# Editing an antibody Fv against a DUF3077 domain-containing protein

How can antibody loops complement a surface where acidic side chains lie among small polar groups, hydrophobic patches and basic residues? A largely helical site on a DUF3077 domain-containing protein posed this problem. All structures were computed, and every effect came from comparing predicted interfaces rather than from measurement.

Target sequence: MIKPTPNPPISLFTVADHLKTEDLLVNLTETLASAEALMSDFAFELDGAKREGALGVTQLIGLAKLLADRVLESSERLTA

Starting Fv: VH: EVQLQQSGTVLARPGASVKMSCEASGYTYFALWIHWVKQRPGQGLEWIGAIQKYADITSYIQKFKGKAKLTAVTSTTSVYMELSSLTNEDSAVYYCTLVSRSRGYSYWGQGTLVTVSA VL: EIVLTQSPVTLSVTPGDSVSLSCRASRDISNYLHWFQQTSHESPRLLIKYASTLVSGIPSRFSGSGSGTDFTLSINSVETEDFGMYFCQQVLTIKLTFGGGTKLEIK

Structure prediction before any mutation:
Amino acid sequence: MIKPTPNPPISLFTVADHLKTEDLLVNLTETLASAEALMSDFAFELDGAKREGALGVTQLIGLAKLLADRVLESSERLTA
Amino acid sequence: EVQLQQSGTVLARPGASVKMSCEASGYTYFALWIHWVKQRPGQGLEWIGAIQKYADITSYIQKFKGKAKLTAVTSTTSVYMELSSLTNEDSAVYYCTLVSRSRGYSYWGQGTLVTVSA
Amino acid sequence: EIVLTQSPVTLSVTPGDSVSLSCRASRDISNYLHWFQQTSHESPRLLIKYASTLVSGIPSRFSGSGSGTDFTLSINSVETEDFGMYFCQQVLTIKLTFGGGTKLEIK
């Protein structure tokens, strides 16, 4: 993941103070899903142990996403 | 509710450059990527590249490196694609699209028609 | 690179016929496949997400099946508004890949 920008970073944490829990969880799951997809891009370009390592990272991200999805589902039920 | 509004039709000469825009509204999900897709008349969809403006990451297919440049200004909801050194092969409709991987939806702009002629 | 191959290229039918369109991926993409409809002069319209989930507002005559590398879009009793192009798209990677499309046309 290459970050070539000299610009100030986006103040995601500042914006988080304005977002409801559900919105934060939706953005969390989208961020995890994007990271999973990006790692899949990289894994398809690798071989051997490097590919296995990349697939392992993808799996860990997928597990984190599943956990975040579960919390989001619970939050929607409680606030509905 | 999410809407992608693209800039208008472009008529251009060979060798020129064009910069088109994609403005997202109804969009609270800053984690999503904006993708750009080319479609020549009567043909299929061809992925050009994508930008994640908050992380300032871009990705391009090799064919479009040096041809297309994706940029964004973090204080706005707009992203841009610039096509350089235009030829007749660049005549197409160009779409921007948002893809939600956690919810599975795709949102598409209306397309920008680019016509390159002498 | 993930390649999606759609067949047939063209499918000529009479309204009322039921049809199936195929999309095959060069690699296992699990259920990370979407189906789109595109009529002339319009942007693509999402029909099926994640191989088999019908999008809200899409008629129930559309359905999707498959996983891994072989996927099918089915239309039960084609209606006149269904004629046009159908594309599959994989969303496993950031780089999106599209099938070449199937043209559904009136016989």

Numbering runs sequentially along each chain. Binder residues are marked VH or VL. The starting Fv was the first lead.

## Design 1: VH Y29L, I57L and S100R

These edits left the predicted hold on the target about as it was. In CDR-H1, VH L29 only grazed target V26 and N27, whereas tyrosine had rested against V26. In CDR-H2, VH L57 traded a faint contact with target I2 for one with L38. In CDR-H3, VH R100 turned a hydrogen bond with target E30 into a salt bridge, but VH S102 lost its packing there. Gains and losses may have cancelled, and nothing was kept.

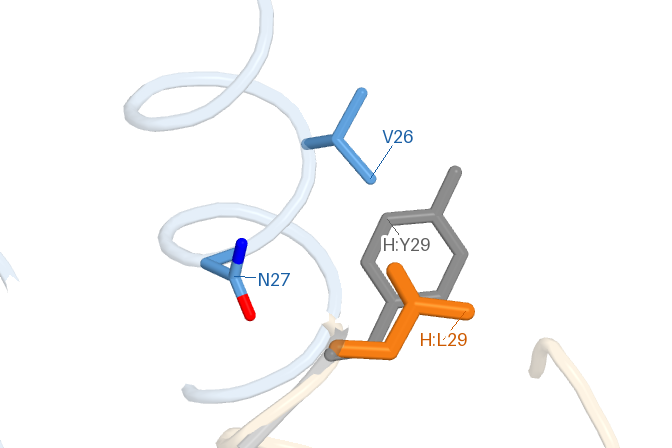
VH Y29L beside target V26 and N27, with the old side chain gray, the new one orange and target residues blue. The close-ups each come from a single predicted structure, whose polar contacts are dashed; the text follows the consensus of the predictions, so the two can differ.

## Design 2: VH Y29W, F30S and R103G

Following these edits, the complex showed impaired predicted binding. Its pose was too uncertain to read new contacts. In the current lead, VH Y29 lay against target V26, VH F30 against L12 and N27, and VH R103 paired with E76. Removing both a ring and a salt bridge plausibly hurt, though no single edit could be blamed.

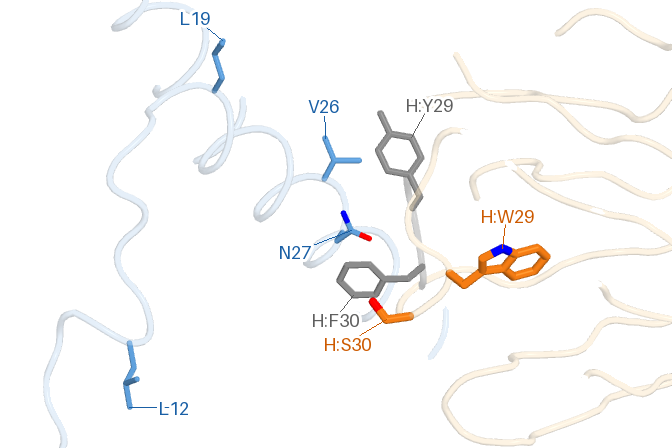
VH F30S and Y29W with target L12, L19, V26 and N27.

## Design 3: VH W33K

VH W33K was likely to be strongly detrimental to binding, and gave no reliable pose. This CDR-H1 tryptophan had only brushed target S34, so its contacts did not explain the loss. The large ring may have supported the surrounding loops in a way that flexible, charged lysine could not.

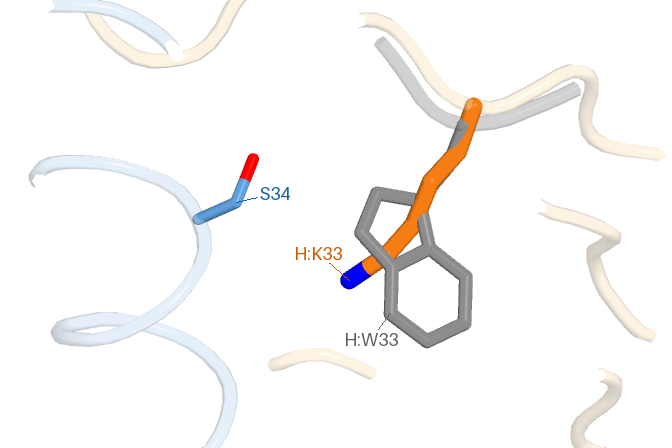
VH W33K near target S34, with the variant laid onto the earlier pose.

## Design 4: VH S100I and VL K95N

This variant lost predicted affinity and could not be placed with confidence. Isoleucine lacked the hydroxyl that VH S100 had offered target E30. VL K95, in CDR-L3, had bonded to target D41 through its backbone, which asparagine could also do in principle. That made the VH edit the likelier, though unproven, cause.

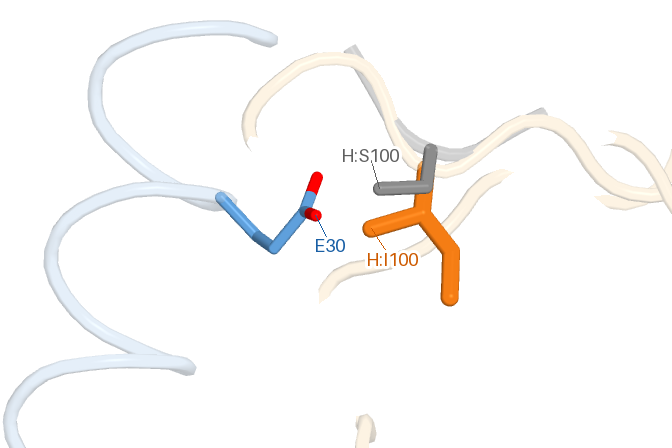
VH S100I near target E30, with the variant laid onto the earlier pose.

## Design 5: VH S100D, S102P and Y105L

Modelling these edits suggested poorer binding, with an uncertain pose. Both serines had hydrogen-bonded to target E30, while VH Y105 had no steady target contact. Aspartate could repel E30, and proline lacks a backbone NH and could distort CDR-H3, but their effects were not separated.

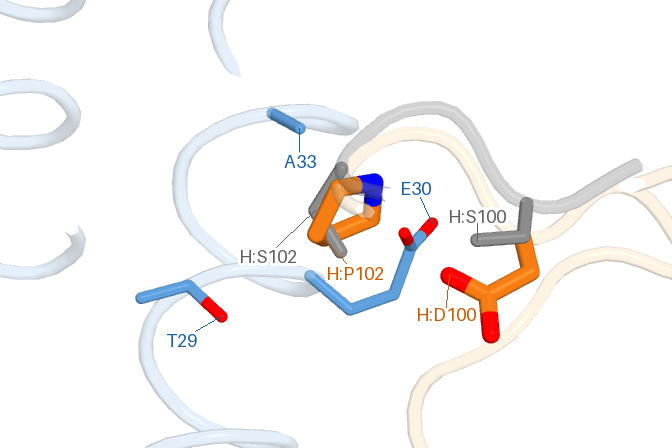
VH S102P and S100D with target T29, E30 and A33.

## Design 6: VH Y29R, VH F30H and VL T93V

These edits left the predicted hold far looser, with no dependable pose. Two CDR-H1 rings that had covered target V26, L12 and N27 gave way to more polar groups. VL T93, nestled against target S40, D41 and F44, kept its shape but lost its hydroxyl. Any of these could have contributed.

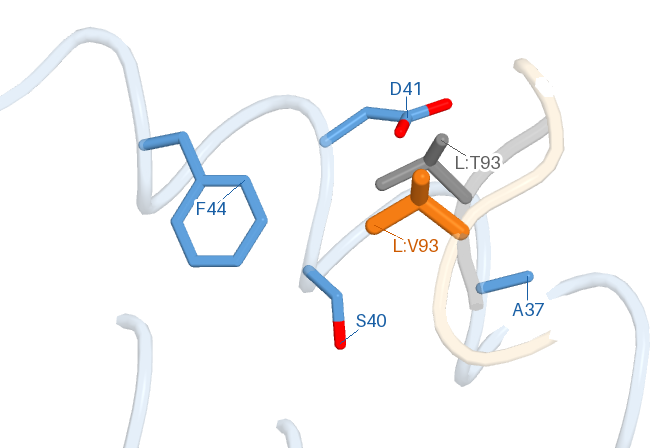
VL T93V with target A37, S40, D41 and F44.

## Design 7: VH F30L

Following VH F30L, predicted binding was essentially unchanged. Phenylalanine had contacted target L12 and N27 and made a backbone hydrogen bond to N27; leucine barely reached N27. Those contacts therefore seemed dispensable here. The current lead stayed.

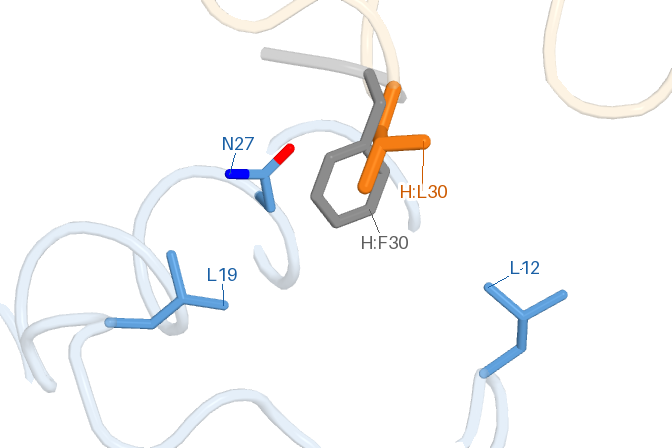
VH F30L with target L12, L19 and N27.

## Design 8: VH F30H and D56I

This pair was likely neutral for binding and was not kept. Like leucine, VH H30 retained only a faint contact with target N27. VH position 56, in CDR-H2, had no steady partner before or after. Histidine alone thus seemed unlikely to explain the loss in design 6.

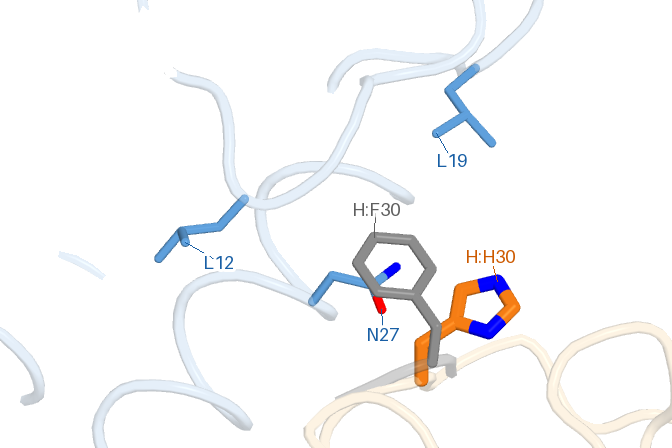
VH F30H with target L12, L19 and N27.

## Design 9: VH T28N

The VH T28N variant roughly kept its predicted affinity. A CDR-H1 backbone hydrogen bond to target N27 gave way to a hydrogen bond with D23, and VH F30 gained contact with target L19. The exchange appeared even, and the current lead stood.

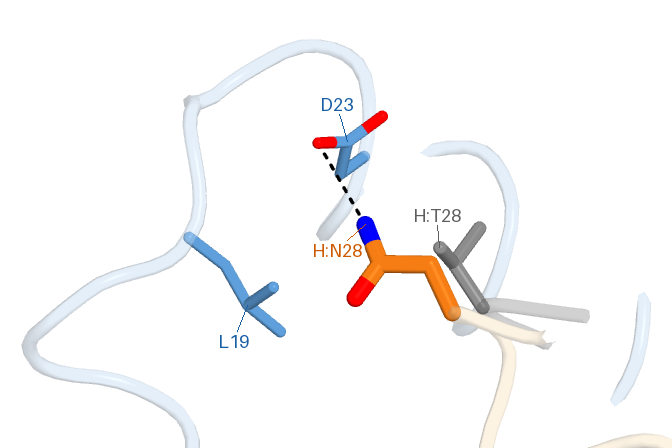
VH T28N with target L19 and D23.

## Design 10: VH A31G, L32K and I57N

Modelling these edits suggested unchanged binding, although the pose shifted. VH A31 had sat against target E30 and T31, whereas glycine only skimmed S34. VH K32 lost leucine's contact with target E30 despite its complementary charge, and VH N57 had no steady partner. The contacts did not explain this tolerance, and the edits were dropped.

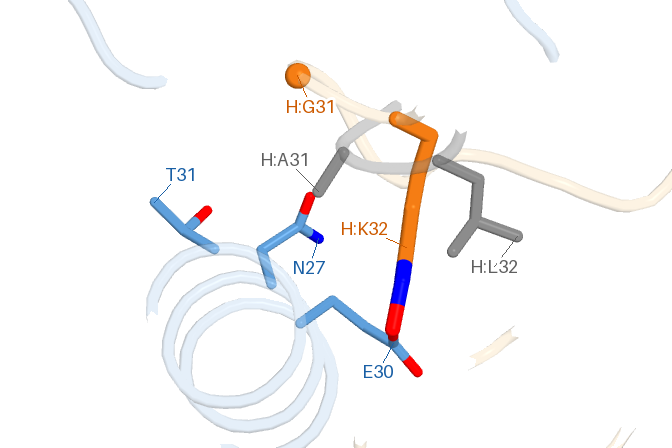
VH A31G and L32K with target N27, E30 and T31.

## Design 11: VH Y29F

VH Y29F left the predicted hold much as it was. Without the hydroxyl, the ring no longer rested steadily on target V26, suggesting that this contact contributed little. Tyrosine was retained.

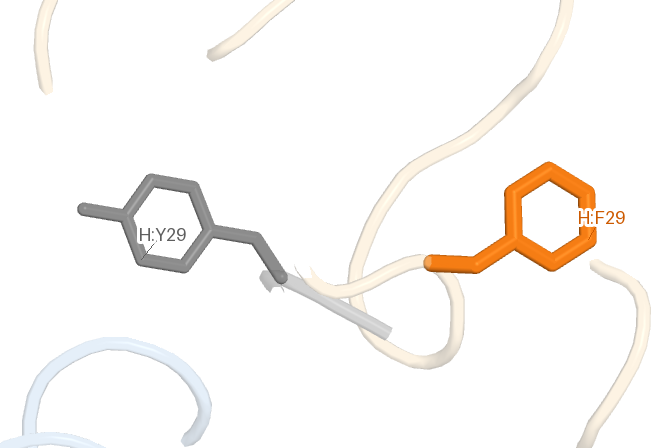
VH Y29F with the old binder laid onto the new pose and no target residue close enough to draw.

## Design 12: VH S102A and VL R27E

Following these edits, the complex showed improved predicted binding. In CDR-L1, VL R27 had put a positive charge near target R51. Glutamate formed a salt bridge there instead and preserved the contact with target F44. VH A102 still fitted against target T29 and E30, bonding to E30 through its backbone. Replacing repulsion with attraction was the clearest explanation, though neither edit was tested alone. This became the current lead.

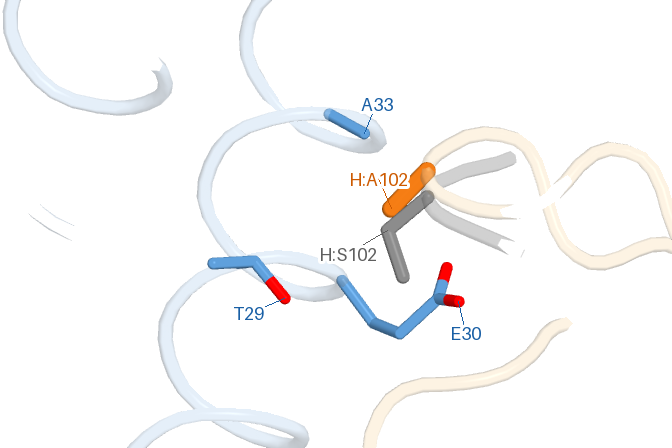
VH S102A with target T29, E30 and A33.

## Design 13: VH S100R

VH S100R was likely neutral for binding. A salt bridge again replaced the hydrogen bond to target E30. The cost of desolvating and ordering arginine may have offset the attraction. The current lead stayed.

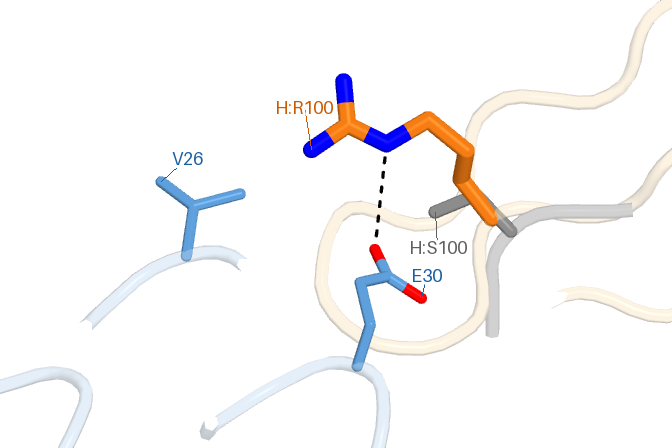
VH S100R with target V26 and E30.

## Design 14: VL K95Q

The VL K95Q variant kept about the same predicted affinity and was not adopted. Both residues bonded to target D41 through the backbone, so the lysine's charge seemed unnecessary.

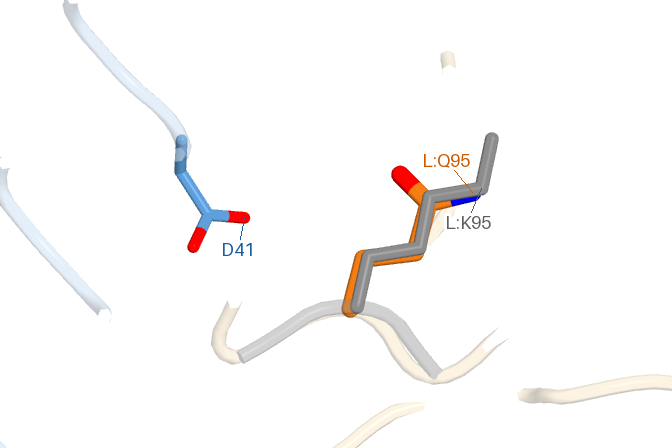
VL K95Q with target D41.

## Design 15: VH S100R, VL V55M and VL L92F

Modelling these edits suggested better binding. In CDR-L3, VL F92 kept leucine's contacts with target S40 and F44, reached L55 and added a backbone hydrogen bond to S40. VH R100 paired with target E30, while VL position 55, in CDR-L2, remained without a steady partner.

Elsewhere, VH R103 gained a salt bridge to target D69, VL Y32 met target E36 and hydrogen-bonded to K65, and VH A31 lost contact with target T31. Since VH S100R alone had been neutral, the larger ring filling a hydrophobic patch was a plausible contributor, but it was not isolated. All three edits entered the current lead.

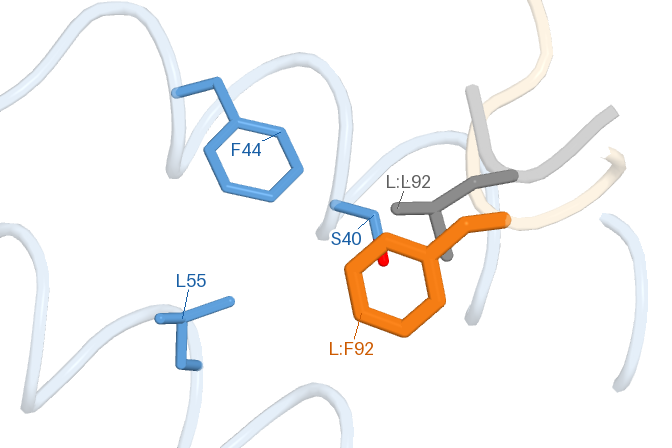
VL L92F with target S40, F44 and L55.

## Design 16: VH I34S

VH I34S left the predicted hold tighter and was carried forward. Neither side chain touched the target steadily, so direct contacts did not explain the gain. The smaller residue may have let CDR-H1 settle differently.

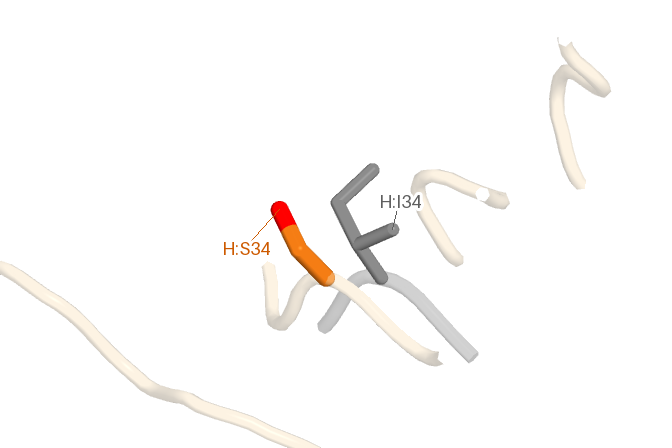
VH I34S, with no target residue close enough to draw.

## Design 17: VH D56G and R100S

Following these edits, the complex showed impaired predicted binding, and the current lead stood. VH G56 lost aspartate's light touch on target T5. VH S100 returned to a hydrogen bond with target E30, and VH R103 lost its salt bridge to D69. Arginine at VH 100 may have mattered more in this background, but the glycine could also have been responsible.

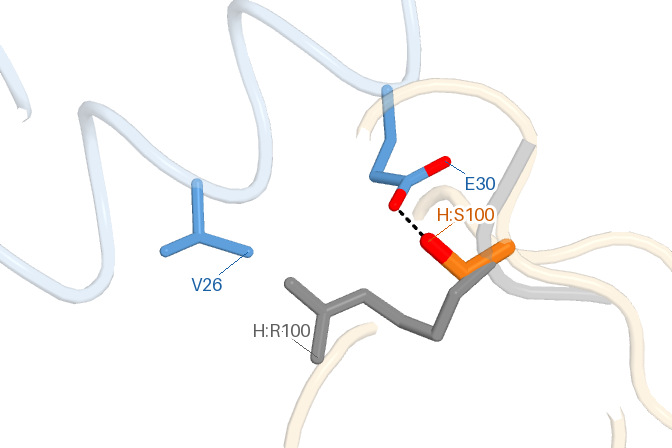
VH R100S with target V26 and E30.

## The final lead

Design 16 was the best overall, with a confidently modelled interface and far better predicted binding than the start. It carried VH I34S, S100R and S102A, plus VL R27E, V55M and L92F.

Final Fv: VH: EVQLQQSGTVLARPGASVKMSCEASGYTYFALWSHWVKQRPGQGLEWIGAIQKYADITSYIQKFKGKAKLTAVTSTTSVYMELSSLTNEDSAVYYCTLVRRARGYSYWGQGTLVTVSA VL: EIVLTQSPVTLSVTPGDSVSLSCRASEDISNYLHWFQQTSHESPRLLIKYASTLMSGIPSRFSGSGSGTDFTLSINSVETEDFGMYFCQQVFTIKLTFGGGTKLEIK

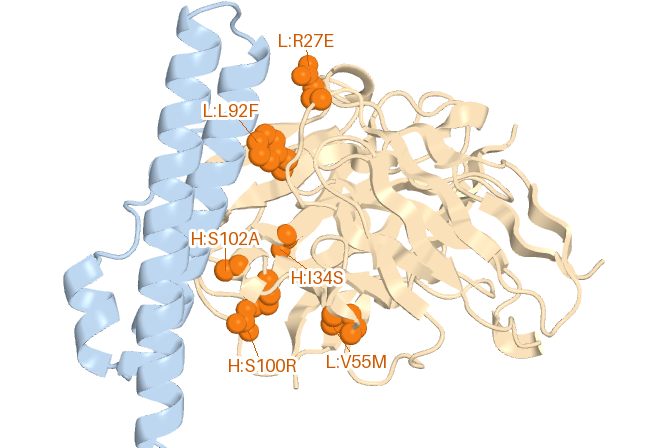
The final complex, with the target pale blue, the binder pale orange and side chains that differ from the start as orange spheres.

## What this target wants

The predictions favored matching charge locally. Target E30 anchored CDR-H3 through arginine at VH 100 and backbone bonds from VH R101 and A102, while VH R103 paired with target D69 and E76. Near target R51, the favored designs carried an acid at VL 27.

They also favored covering target F44 and L55 with an aromatic residue at VL 92. Beside it, VL T93 and I94 hydrogen-bonded to target D41, with isoleucine covering A37 and L38, and VL Y32 bonded to target E36 and K65. In CDR-H1, they favored serine at VH 34 and tryptophan at VH 33, which finally lay against target S34 and L38. VH 29 and 30 contacted the surface around target N27 but tolerated several substitutions.

The clearest edit to avoid was lysine at VH 33. On weaker evidence from combined edits, the predictions also disfavored an acidic or hydrophobic residue at VH 100, proline at VH 102, glycine at VH 103, and a positive charge facing target R51.